# A Helical Minibinder on a DUF4154 Domain: An Interface Read One Mutation at a Time

The target is a DUF4154 domain-containing protein from the bacterium Flexibacter flexilis, and the sequence shown may be one domain of it. DUF marks a domain of unknown function. The binder is a 75-residue minibinder. All structures, contacts and rankings here are computed estimates, and only experiments could confirm that anything binds.

Target sequence: MKKHLQIIFTIILFSFNSYAQNSDHKFHSVFIMNFIKYIQWPNVNSDFVIGVLGNADIVEELERSVANKNVSGQKIIVKTFDKVSDIDNCQVLYIPQGKSKLLADVITKVSGKNTLIITEKSGLADKGSGINFVLKDGRWKFELNKDATEKAGLKVSSDLLRLAILI

Starting binder sequence: MEEAVKEVLELLKNSKSDEERSAIIMSWLRENAKKRGMDAKDQAMVALAAAEATGMETASITDDFFEYLIEEAKQ

The target's site combines a greasy surface with a charged rim. Helices supply F27, V30, F31, F35, Y38, L160 and L163, along with the charged residues D24, K26, K37, D159 and R162. A strand adds R139, W140 and K141, and loops add G138 and K69. The binder meets this surface with a loop (G37 to D39), helix 3 and helix 4.

Each step makes one mutation in the parent, the best-ranked design so far. A mutation is carried forward only if it ranks above the parent.

## Step 1: D39A

D39 sits in the binder's loop just before helix 3. In the parent it packs against the target's R139, and its side chain hydrogen-bonds to the backbone of W140. Alanine removes the acidic group.

Predicted affinity decreases sharply, so D39 stays. The model no longer places the binder confidently, and no new contacts can be read. A likely reason is the loss of a negative charge beside the positive R139.

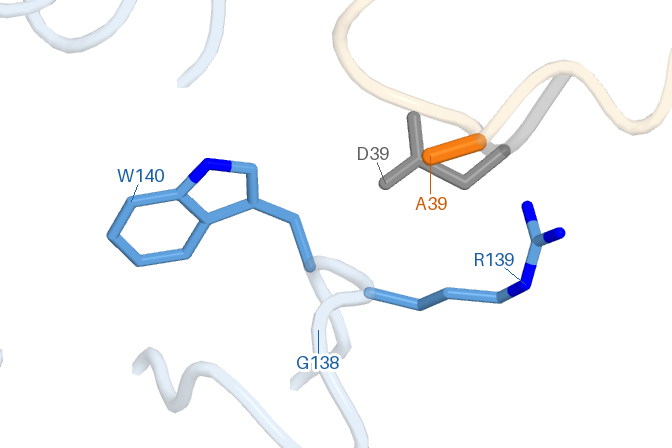
D39A, with the old side chain gray, the new one orange and target residues G138, R139 and W140 blue, laid onto the parent's pose. Throughout, dashed lines are the polar contacts of just the one model drawn; the text counts only contacts that most of the models share.

## Step 2: F66L

F66, on helix 4, lies in the greasy part of the site, against the target's F31, N34, Y38, L160 and L163. Leucine is still hydrophobic but smaller, and it has no aromatic ring.

The variant ranks far lower and the parent is unchanged. Its pose is too uncertain to show what L66 touches. The lost ring and bulk probably leave this largely aromatic and aliphatic surface less well filled.

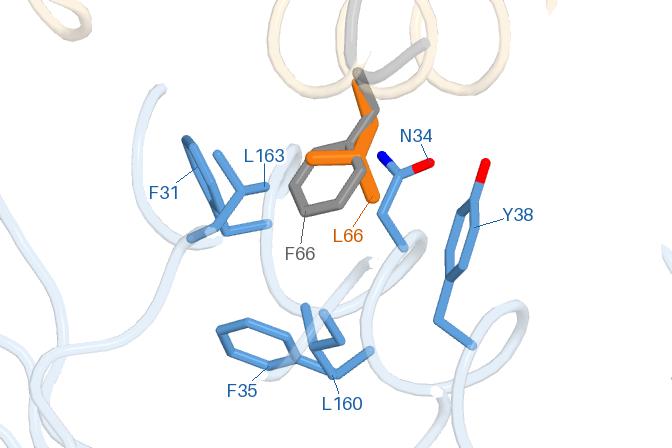
F66L beside target residues F31, N34, F35, Y38, L160 and L163.

## Step 3: E52W

E52, on helix 3, forms a salt bridge with the target's K26. Tryptophan replaces a negative charge with a large aromatic side chain.

The predicted effect is strongly negative, and E52 is retained. With no reliable pose, the new contacts are unknown. Losing the charge partner of K26 is a plausible cause, though the added bulk could matter as well.

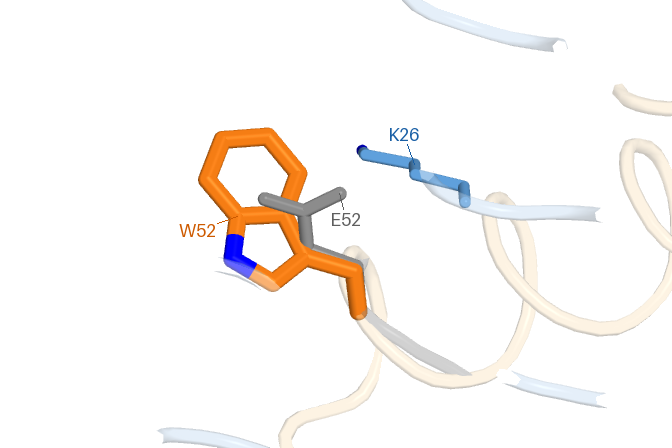
E52W beside target residue K26, laid onto the parent's pose.

## Step 4: F66Y

This mutation returns to F66 and its contacts with F31, N34, Y38, L160 and L163. Tyrosine keeps the aromatic ring and adds a polar hydroxyl group.

Predicted affinity again falls steeply, and phenylalanine remains in the parent. The binder's placement is not confident, so the contacts of Y66 cannot be described. The extra polar group may be poorly suited to a mostly hydrophobic surrounding; an aromatic ring alone does not appear to be enough here.

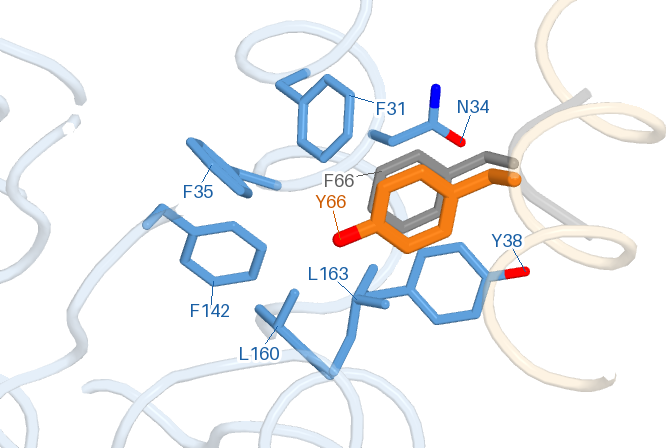
F66Y beside target residues F31, N34, F35, Y38, F142, L160 and L163.

## Step 5: K41E

K41, on helix 3, is a busy residue. It packs on the target's S23, D24, F27 and W140, hydrogen-bonds to S23 and forms a salt bridge with D24. Glutamate reverses its charge.

The variant ranks far below the parent, which keeps K41. No dependable pose emerges. The simplest inference is electrostatic: the reversal exchanges an attraction to D24 for a repulsion.

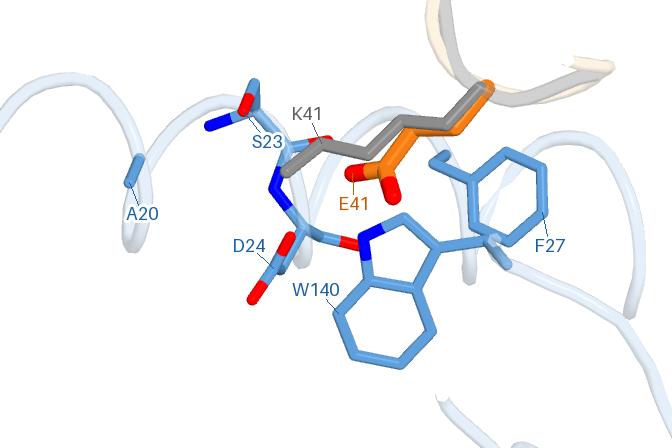
K41E beside target residues A20, S23, D24, F27 and W140, laid onto the parent's pose.

## Step 6: L69Q

L69, on helix 4, packs on the target's F31 and L163. Glutamine is similar in size but polar.

Predicted affinity decreases, less drastically than in the steps before, and L69 stays. Q69 still packs on L163 but loses F31, while the neighboring binder residue F65 now reaches F31. That compensation seems incomplete, probably because a polar side chain is a poor match for two hydrophobic partners.

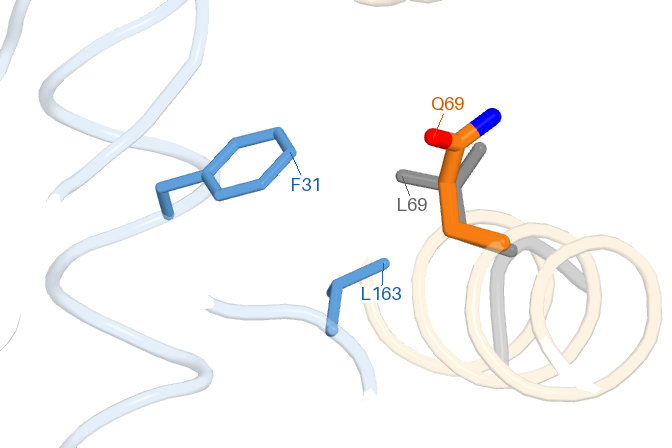
L69Q beside target residues F31 and L163.

## Step 7: E67M

E67, also on helix 4, forms a salt bridge with the target's K37. Methionine removes the charge and offers a flexible hydrophobic side chain.

The ranking is essentially level with the parent's, so the mutation is not carried forward. M67 gives up the salt bridge and makes only a slight contact with Y38. The prediction therefore seems to place little weight on this charge pair, perhaps because the binder's D63 also bridges K37 in the parent.

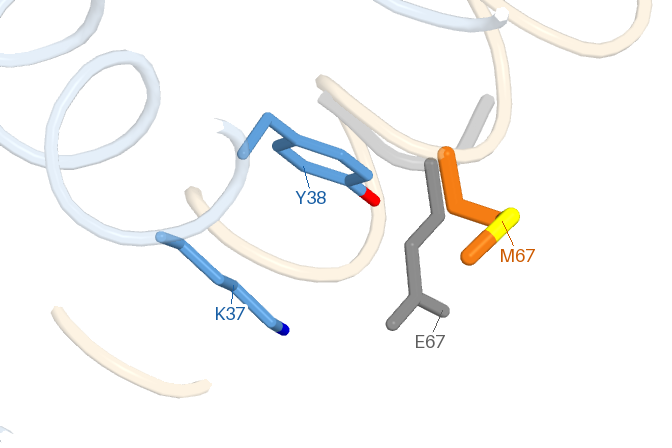
E67M beside target residues K37 and Y38.

## Step 8: D39S

Here D39, with its packing on R139 and its hydrogen bond to the W140 backbone, becomes serine. Serine is small and polar, and it can still hydrogen-bond, but it carries no charge.

The predicted effect is strongly negative, and aspartate remains. The model loses confidence in the pose, as it does with alanine. Polarity alone apparently does not replace the acidic group near R139.

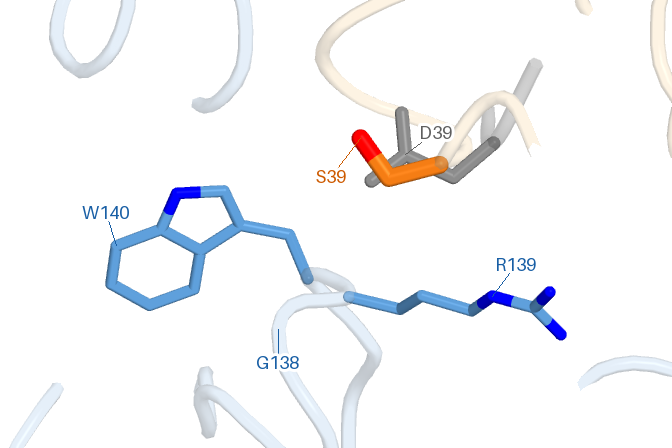
D39S beside target residues G138, R139 and W140.

## Step 9: A59T

A59 lies near the start of helix 4 and only grazes the target's K69. Threonine is larger and adds a hydroxyl group.

Predicted affinity is practically unchanged, and the parent keeps A59. T59 does pack on K69, so a contact is gained without a visible benefit. The contacts do not explain why it counts for so little.

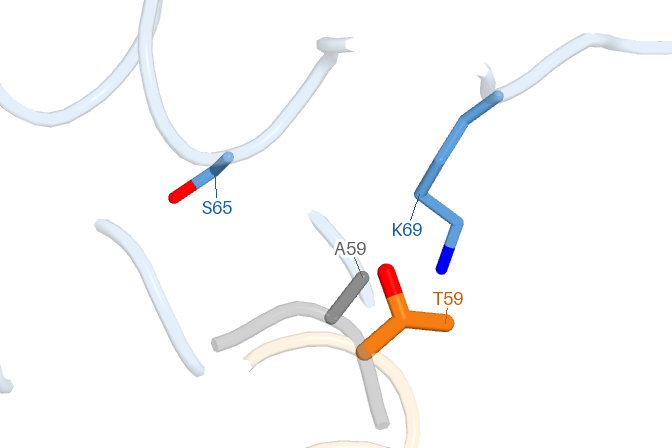
A59T beside target residues S65 and K69.

## Step 10: D39Q

The third mutation at D39 again replaces the residue that packs on R139 and hydrogen-bonds to the backbone of W140. Glutamine is polar and longer than aspartate, but neutral.

The variant ranks far lower, and D39 is kept once more. Its pose is not confident either. Alanine, serine and glutamine differ in size and polarity but all lack the negative charge, which makes that charge the most consistent explanation.

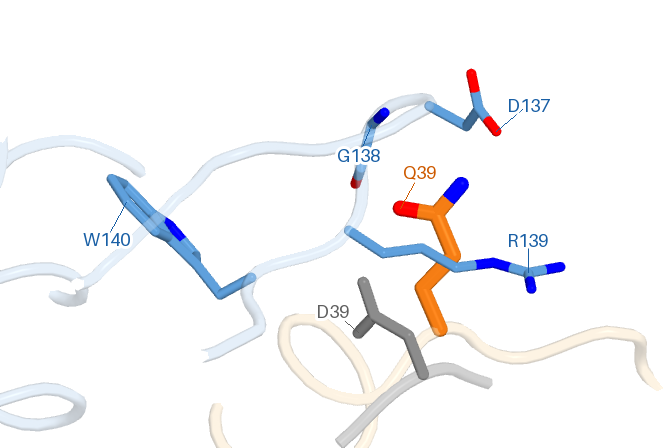
D39Q beside target residues D137, G138, R139 and W140.

## Step 11: I70E

I70, on helix 4, packs on the target's Y38 and D159. Glutamate turns a hydrophobic side chain into an acidic one.

Predicted affinity drops heavily, and isoleucine stays in the parent. No trustworthy pose shows where E70 goes. A negative charge close to D159 would be expected to repel it.

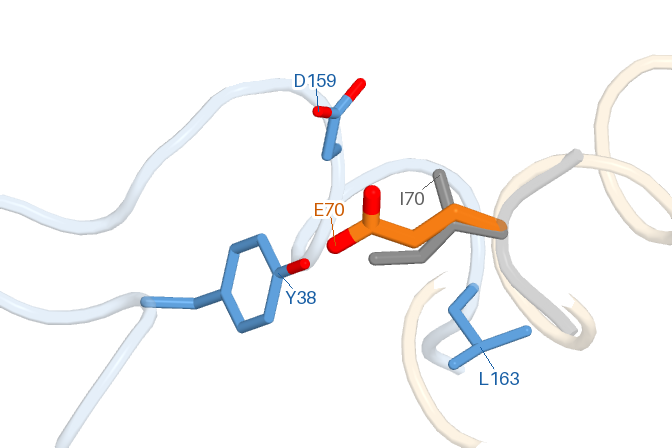
I70E beside target residues Y38, D159 and L163, laid onto the parent's pose.

## Step 12: M38Q

M38, in the loop next to D39, makes only a light contact with the target's R139. Glutamine is of similar length but polar.

The variant ranks lower, and M38 is retained. Q38 touches R139 as lightly as before. Elsewhere, the binder's F66 gains packing on F35, while D63 loses its salt bridge with K37. That loss may contribute, but the contacts do not settle the matter.

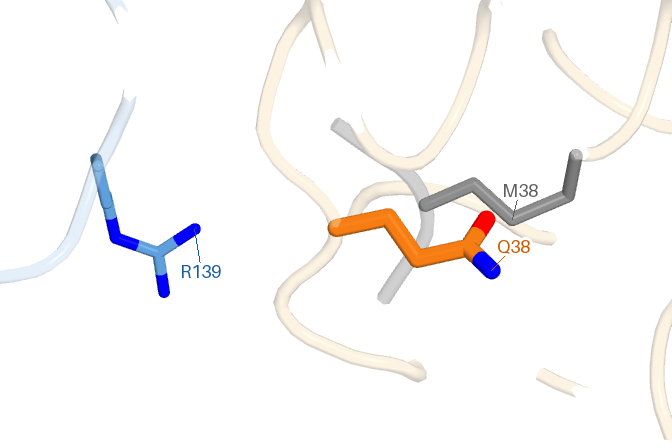
M38Q beside target residue R139.

## Step 13: A40M

A40 opens helix 3 and lightly touches the target's F27, F31 and W140. Methionine is much larger and remains hydrophobic.

Predicted affinity increases, and A40M becomes part of the parent. M40 now packs on F31. The likely reason is size: a longer nonpolar side chain covers more of an aromatic neighbor than alanine can.

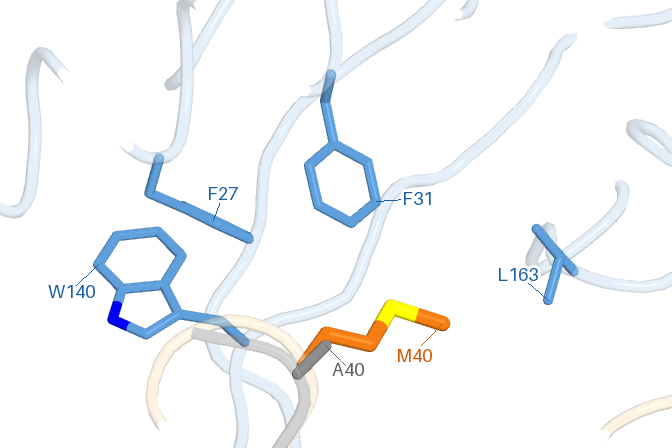
A40M beside target residues F27, F31, W140 and L163.

## Step 14: A44V

In the parent carrying A40M, A44 lies further along helix 3 and brushes the target's F27. Valine is modestly larger and equally nonpolar.

The predicted effect is strongly positive, and the new parent carries both A40M and A44V. V44 packs on F27 and V30. The added hydrophobic bulk probably fills space that alanine leaves open between the two proteins.

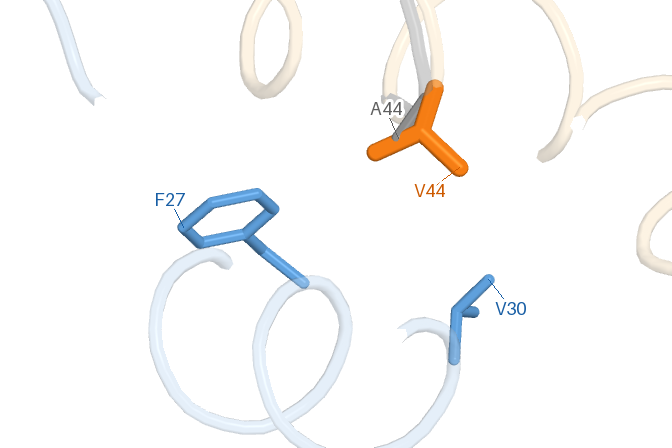
A44V beside target residues F27 and V30.

## Step 15: G37L

G37, in the loop before helix 3, uses its backbone to hydrogen-bond to the target's R139. Leucine adds a bulky hydrophobic side chain.

The variant ranks lower than the parent, which keeps G37. The backbone hydrogen bond survives, and M40 even gains packing on K141, so the listed contacts do not explain the decline. The bulk of leucine may simply be unwelcome in this loop.

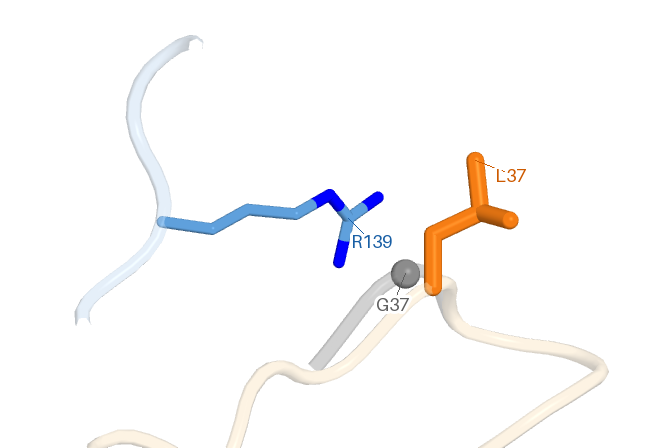
G37L beside target residue R139.

## The final design

The best-ranked design carries A40M and A44V, and its predicted affinity is far higher than that of the starting binder.

Final binder sequence: MEEAVKEVLELLKNSKSDEERSAIIMSWLRENAKKRGMDMKDQVMVALAAAEATGMETASITDDFFEYLIEEAKQ

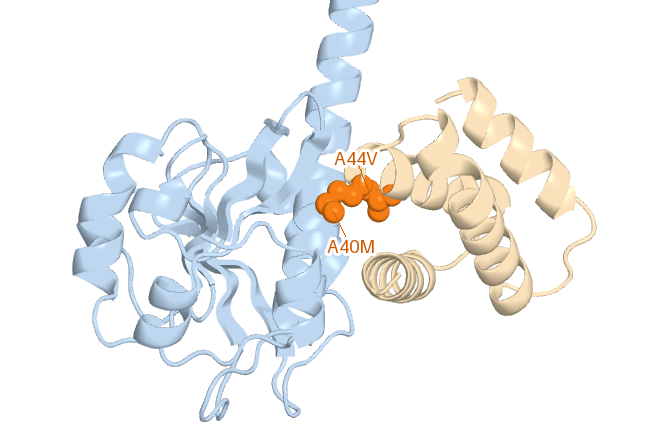
The whole final complex, with the target pale blue, the binder pale orange and the side chains that differ from the start shown as orange spheres.

## What this target wants from a binder

The predictions favor a hydrophobic core framed by well-placed charges. On helix 4, position 66 calls for phenylalanine: leucine lacks the ring, tyrosine adds polarity, and both rank far lower. Positions 69 and 70 favor nonpolar side chains against F31, L163 and Y38, although each rests on a single substitution. On helix 3, positions 40 and 44 reward added nonpolar bulk facing F27, V30 and F31.

Charge matters most clearly at position 39, where three neutral replacements all fail to match aspartate beside R139. Position 41 favors a positive side chain near D24. Position 52 seems to favor an acid near K26, though the tryptophan variant changes size as well as charge. By contrast, positions 59 and 67 tolerate the one change tried at each, so a new contact or a lost salt bridge need not alter the ranking.

The changes to avoid are acidic groups near D24 or D159, polar groups facing the F31 and L163 surface, and loss of the acid at position 39. The loop also appears sensitive at G37 and M38, for reasons the contacts leave open. T62, D63 and K74 also touch the target, but they are never mutated here, so their importance remains untested.